Single mutations in a nanobody modelled against a Cryptosporangium MmgE/PrpD family protein

The starting design is a 113-residue nanobody that sits against strands and adjoining loops of an MmgE/PrpD family protein from Cryptosporangium, whose sequence here may represent a single domain. Every structure and every statement about binding below comes from computation, not from experiment. Residues are numbered sequentially along each chain, without an antibody numbering scheme.

Target: MTPSSPYGPASFAEVYPDVVAAGSLATALGRAAADAGLDLGEIQAADPMVVLEWAEVRSVTPEGRPLWVRTTPFERVFGIDGRSHDGQRLRGGTSDLTEVARAAAAWRSGATFEEIRRAAAFLLP

Starting design: DVQLVESGGGLVQPGGSLRLSCAASESLSEKTILAWYRQGPGEQRELVAVIYPFDSTSYADSVKGRFTISRDNAKNMVYLLMSNLRPEDTAVYYCNRLKGGPWGQGTQVTVSS

Modelled complex:
Amino acid sequence: MTPSSPYGPASFAEVYPDVVAAGSLATALGRAAADAGLDLGEIQAADPMVVLEWAEVRSVTPEGRPLWVRTTPFERVFGIDGRSHDGQRLRGGTSDLTEVARAAAAWRSGATFEEIRRAAAFLLP
Amino acid sequence: DVQLVESGGGLVQPGGSLRLSCAASESLSEKTILAWYRQGPGEQRELVAVIYPFDSTSYADSVKGRFTISRDNAKNMVYLLMSNLRPEDTAVYYCNRLKGGPWGQGTQVTVSS
């Protein structure tokens, strides 16, 4: 009966109701972007076993590395990891998918690291 | 599907340390999200630590600051370094993909004076 929860006492649904309602992190992120008037292009969930936990925002260049977005299991934090066009590591976490969408949109627009951080203050220096 | 086999458990005194190992039967992708779980006597299995791509990690509050998850993709290994062990850490420890398949046999850790 009672399965182990990777999220301790709180269920995934209690921590990430928006992701559950959307059916995937990719869809949840896309909705947050659309509500903010942002276009993130195609957002993928490359592994069907972790569609709630992982999403990839495609680079505007075909050979570019995607921006990775993830949930975390112990508290509400959406993490990102990627690289700016000027070569800086993009890392950070926030409880707000709209902030993730703003960071991703700035990154896709070709903004520098400093410009992306202005749009998304949750990013680590 | 990848098979994950735990080892390195044992009997240790409170305050002691152990390193658990988890061997994968085939190459682990950089994108694979791996975790350690544990199940104490009469308890439900609980998540202890998670390692994400690029070695980002998350820990349960009960082990934060004492346990370190790591991986070596070249060796197809995942590790859990446990320090300052307490009797409450007594459990069978399991390695798996986050939301992974069948559980292995696990490795027993017993913290006892």

In CDR1, K31 forms a salt bridge with target E56, and I33 rests on target W54. CDR2 spreads across target W54, R65, W68, R70 and D81, and reaches the loop bearing P73 and F74, which framework residues L47 and A60 also help to cover. In CDR3, R97 and K99 pair with target D47 and E53, respectively. Each round mutates the baseline, meaning the best design so far, and is judged against it.

The first round makes L98N in CDR3, and the predicted affinity trails that of the baseline by a wide margin. The leucine only grazes target V50 and E53, yet with asparagine the nanobody has no reliable placement. Such faint contacts do not explain the loss, though a small polar residue may support the loop less well.

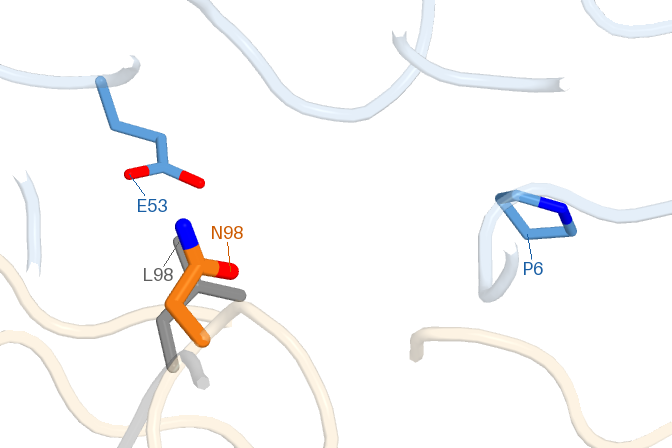
L98N near target P6 and E53, with the old side chain in gray, the new one in orange and target residues in blue. The close-ups each come from a single predicted structure, whose polar contacts are dashed; the text counts only contacts that most of the models share.

With K31H in CDR1, the modelled affinity probably sinks below the baseline. Lysine lies against target E56 and W68 and forms a salt bridge with the glutamate, whereas the histidine variant cannot be placed with confidence. Histidine is shorter and mostly uncharged at neutral pH, so it plausibly lacks both the reach and the charge for this pairing.

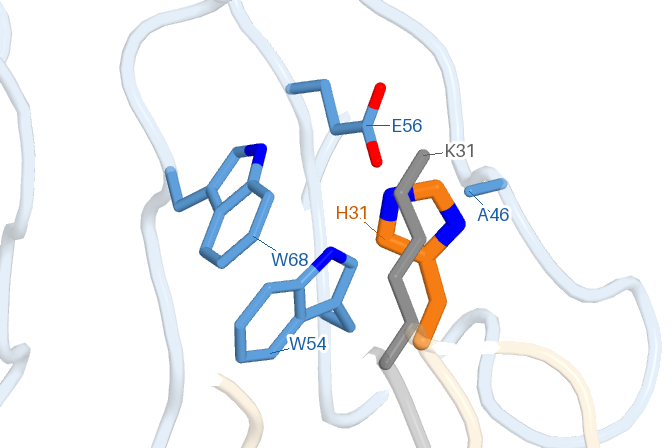
K31H with target A46, W54, E56 and W68.

Relative to the baseline, S58D in CDR2 makes the predicted interaction stronger. Serine lies against target P73 and F74. Aspartate keeps both contacts, adds T72 and forms a salt bridge with target R70, the likely source of the gain. Nearby, binder S56 gains a hydrogen bond to target D81 and binder F54 meets target G82, while binder Y52 loses its bond to the target T71 backbone. S58D enters the baseline.

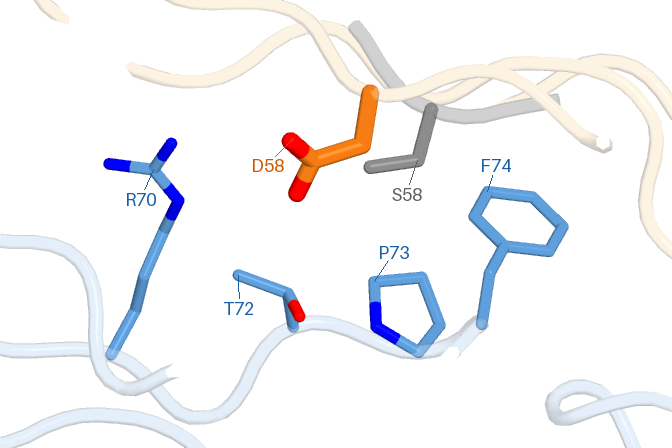
S58D with target R70, T72, P73 and F74.

I33V in CDR1 is flagged for a predicted loss of affinity. Valine still rests on target W54, but with one carbon fewer it may fill the space less well. Binder F54 also loses contact with target D81, G82 and R89, suggesting a shift in how the loops sit, although binder Y37 picks up target P3. Isoleucine stays.

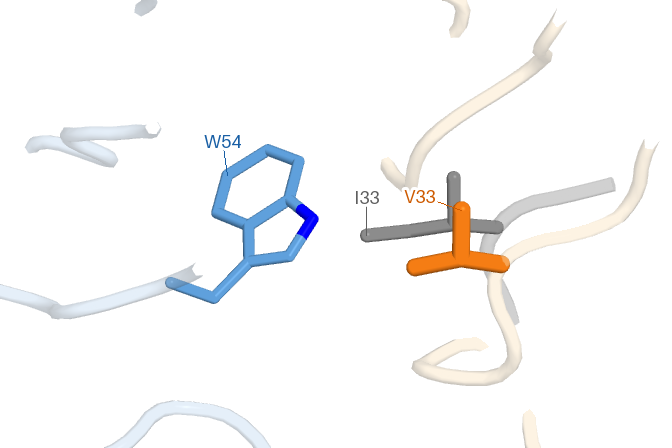
I33V beside target W54.

The computed affinity conferred by F54D in CDR2 roughly equals that of the baseline. Phenylalanine touches target R65, W68, D81, G82 and R89, and its backbone hydrogen-bonds to R89. Aspartate keeps that bond and the W68 contact and adds a salt bridge to R89, but it brings its negative charge close to target D81, and binder S56 loses its bond to that residue. Attraction and repulsion may cancel, and the mutation is not kept.

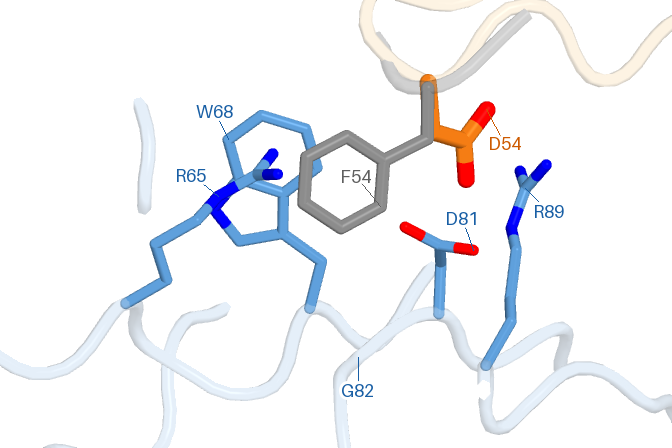
F54D among target R65, W68, D81, G82 and R89.

The L98G variant's predicted affinity probably falls far below the baseline. Leucine here only brushes target P6 and V50, but without its side chain no dependable binding mode emerges. Glycine removes bulk and frees the backbone, so this result, like that for asparagine, suggests that the position helps hold CDR3 in shape.

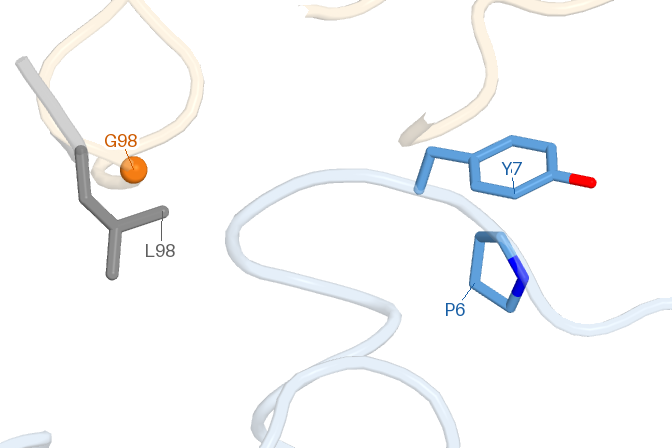
L98G near target P6 and Y7.

Y59L in CDR2 strengthens the modelled interaction relative to the baseline. Tyrosine and leucine both make only glancing contact with target F74, so the local contacts do not account for the gain. Elsewhere, framework residues Y37 and Q44 settle onto target P3 and S4, which may reflect better seating against the target's N-terminus. Y59L joins S58D in the baseline.

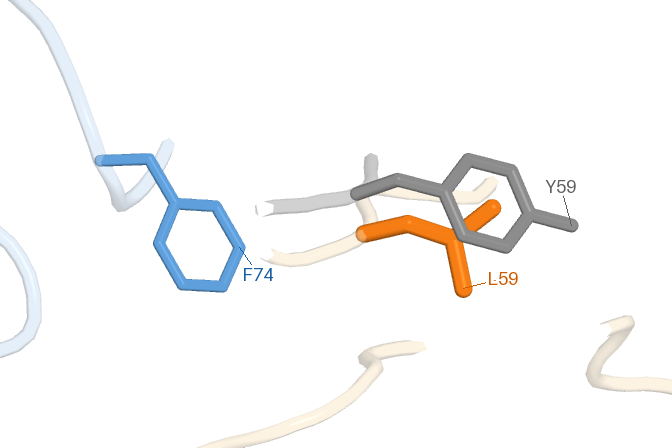
Y59L beside target F74.

For L98E, the prediction is a loss of affinity. Neither leucine nor glutamate holds a steady contact with the target in this comparison. The visible changes are in CDR2, where D58 loses its salt bridge to target R70 and S56 gains a hydrogen bond to target R89. A charged residue at position 98 may therefore disturb the fit from a distance, and leucine is retained.

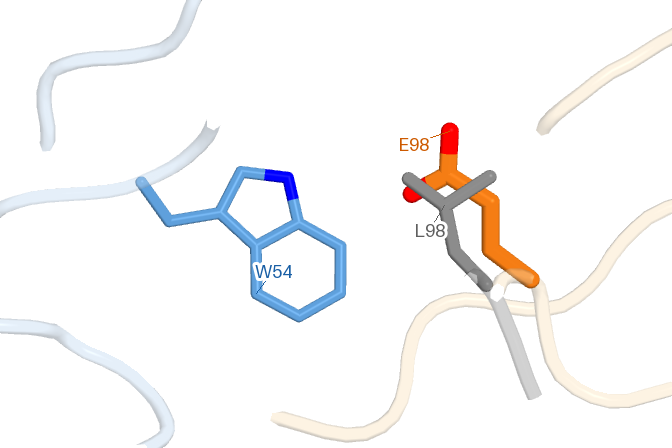
L98E shown with target W54.

The affinity predicted for I33L is about equal to that of the baseline. Isoleucine rests on target W54, while leucine makes no lasting target contact. Since valine keeps that contact and fares worse, hydrophobic bulk seems to matter more here than touching the tryptophan. The baseline is unchanged.

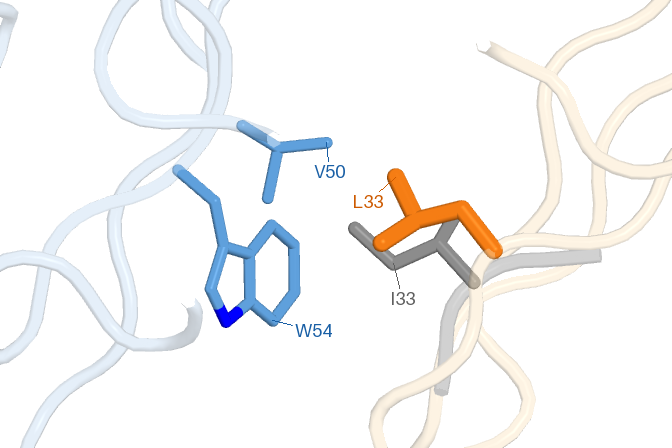
I33L near target V50 and W54.

With S56F in CDR2, the computed affinity probably drops below the baseline. Serine donates a hydrogen bond to target D81, whereas phenylalanine lies against target D81 and R89 and cannot supply that bond. Covering a carboxylate with a nonpolar ring while removing its partner is a plausible cost, so serine remains.

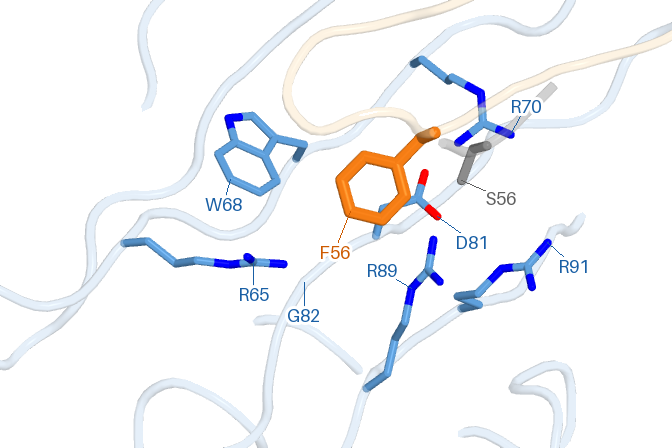
S56F facing target R70, D81, R89 and their neighbours.

Compared with the baseline, L59F makes the predicted interaction weaker. Both side chains scarcely reach target F74, but framework residues Y37 and W103 now lose their hold on target P3. Leucine has outperformed both aromatic residues at this position, each time with more contact at the target's N-terminus. The effect appears indirect, and leucine is kept.

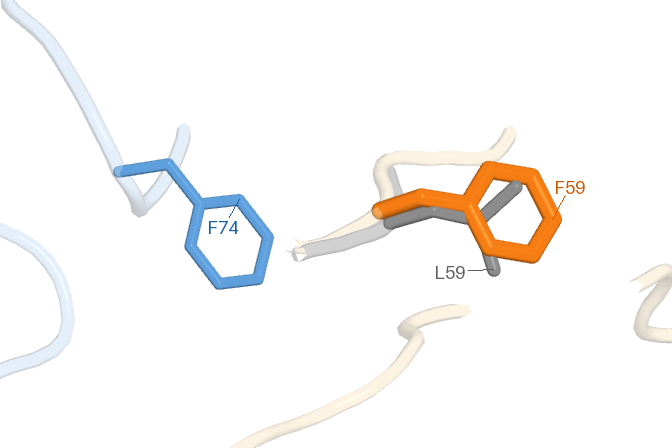
L59F beside target F74.

The reversion D58S registers as a predicted loss of affinity. Serine still lies against target P73 and F74 but gives up the T72 contact and the salt bridge to target R70. With no changes seen elsewhere, this supports the inference that the aspartate contributes through its own contacts, and it stays.

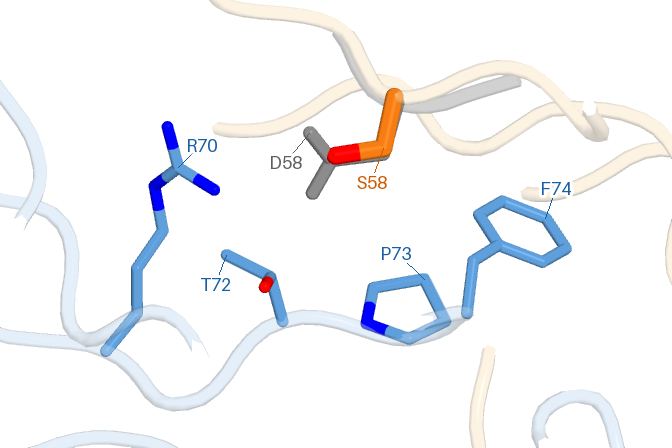
D58S with target R70, T72, P73 and F74.

The modelled affinity conferred by D58Y lags far behind that of the baseline. Tyrosine covers target T72, P73 and F74, as aspartate does, but cannot form the salt bridge to R70. Binder S56 switches from target D81 to R70, binder A60 leaves target F74, and the backbone hydrogen bond between binder R45 and target S4 disappears. The ring probably displaces the nanobody, adding a steric cost to the loss of charge.

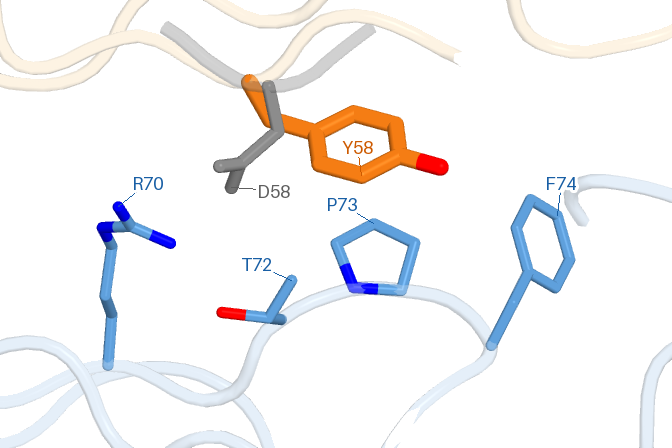
D58Y with target R70, T72, P73 and F74.

With V50L in the binder's CDR2, predicted affinity probably stays level with the baseline. Valine hardly reaches target P73, and the longer leucine packs against it. Binder K31 also gains contact with target W54, but binder Y52 loses that tryptophan and binder D58 loses target F74. The extra bulk seems merely to trade one contact for another, and valine is retained.

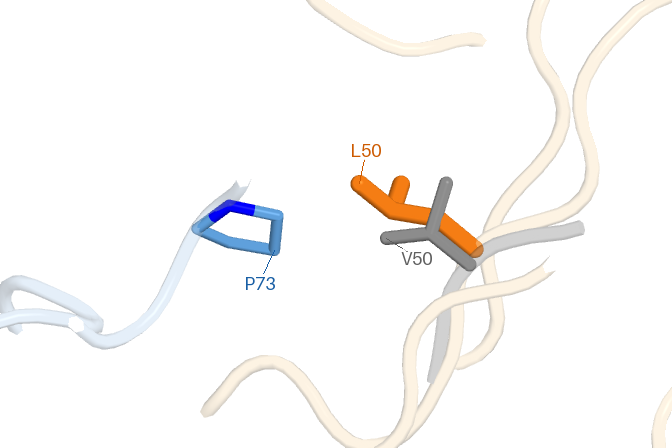
Binder V50L beside target P73.

Relative to the baseline, F54Q makes the computed interaction stronger. Glutamine keeps the contact with target W68 and the backbone hydrogen bond to target R89, while shedding the ring's contacts with target R65 and D81. Binder D58 also loses contact with target F74. Since no contact is gained, the reason is uncertain, but a neutral polar side chain may suit this mixture of charges better than a ring or an acid. F54Q is carried forward.

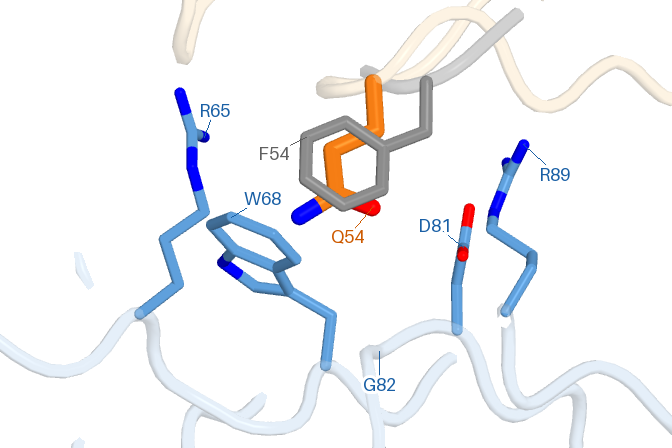
F54Q among target R65, W68, D81, G82 and R89.

I33S is flagged for a large predicted loss of affinity. Isoleucine sits against target V50 and W54, and with serine the complex has no well-defined arrangement. Serine is both small and polar, so the result fits the trend from leucine and valine: this position appears to need a sizeable hydrophobic side chain.

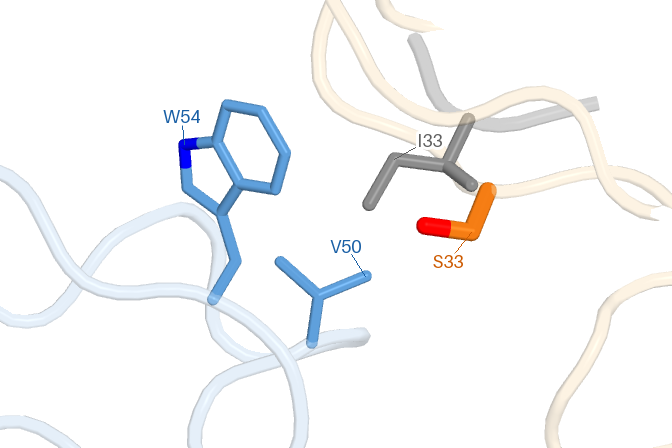
I33S near target V50 and W54.

The predicted affinity conferred by L98Y roughly matches that of the baseline. Leucine just skims target E53, and tyrosine packs against it without evident benefit. Tyrosine is tolerated where asparagine, glycine and glutamate are not, which suggests a need for largely nonpolar bulk more than for any particular target contact. Leucine stays.

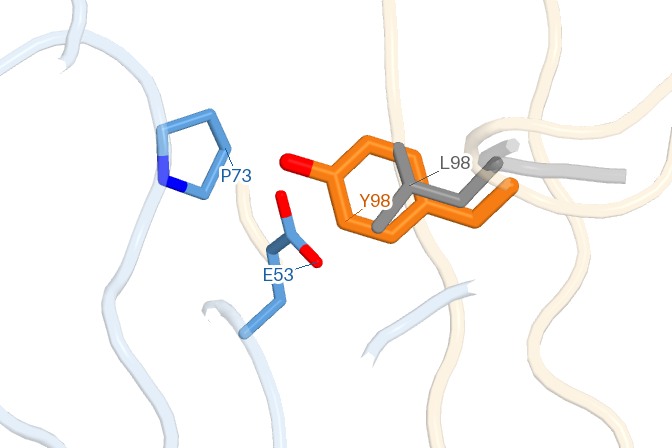
L98Y near target E53 and P73.

The Q54R variant's modelled affinity probably slips below the baseline. Arginine preserves glutamine's contact with target W68 and its backbone bond to R89, and adds hydrogen bonds to the backbones of target P66 and D81. In the neighbouring residues, K31 and P53 gain contacts while Y52 loses target W54. However, the new positive charge lies close to target R65, and repulsion plausibly outweighs the additions. Glutamine is retained.

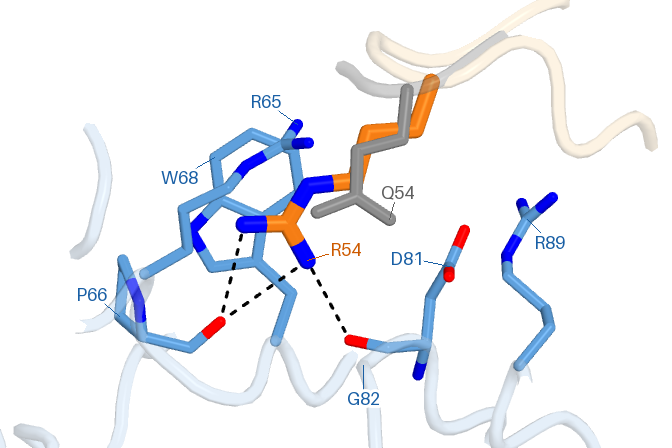
Q54R among target R65, P66, W68, D81 and R89.

The best design overall is F54Q+S58D+Y59L, with all three mutations in CDR2. It is predicted to bind far better than the starting design, although confidence in its modelled interface is only moderate.

Final design: DVQLVESGGGLVQPGGSLRLSCAASESLSEKTILAWYRQGPGEQRELVAVIYPQDSTDLADSVKGRFTISRDNAKNMVYLLMSNLRPEDTAVYYCNRLKGGPWGQGTQVTVSS

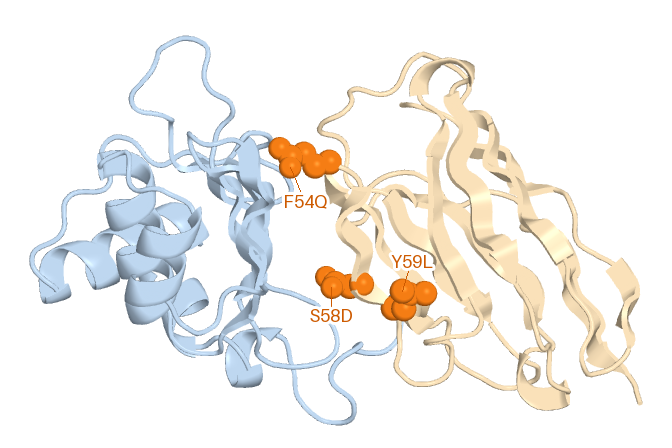
The whole final complex, with the target in pale blue, the binder in pale orange and the side chains that differ from the start as orange spheres.

The predictions favor a binder that matches this target's charges with side chains of suitable size. The best-supported pairing is an aspartate at binder position 58 facing target R70, where serine and especially tyrosine fare worse. Lysine at 31 pairs with target E56, and serine at 56 provides a small hydrogen-bond donor for target D81. At position 54, beside target W68 and among R65, D81 and R89, neutral glutamine is preferred, probably because either charge meets a like charge there.

The predictions also favor a large aliphatic residue at 33, near target V50 and W54, a bulky and largely nonpolar residue at 98, and leucine over an aromatic at 59, although the last two scarcely touch the target. The remaining interface, untested by mutation, includes binder Y52 and P53 on target W54, binder K99 paired with target E53, binder L47 and A60 on target F74, and binder Y37, Q44, R45 and W103 along target P3 and S4. The changes to avoid are histidine at 31, smaller residues at 33, arginine at 54, aromatic rings at 56, 58 or 59, and glycine, asparagine or glutamate at 98.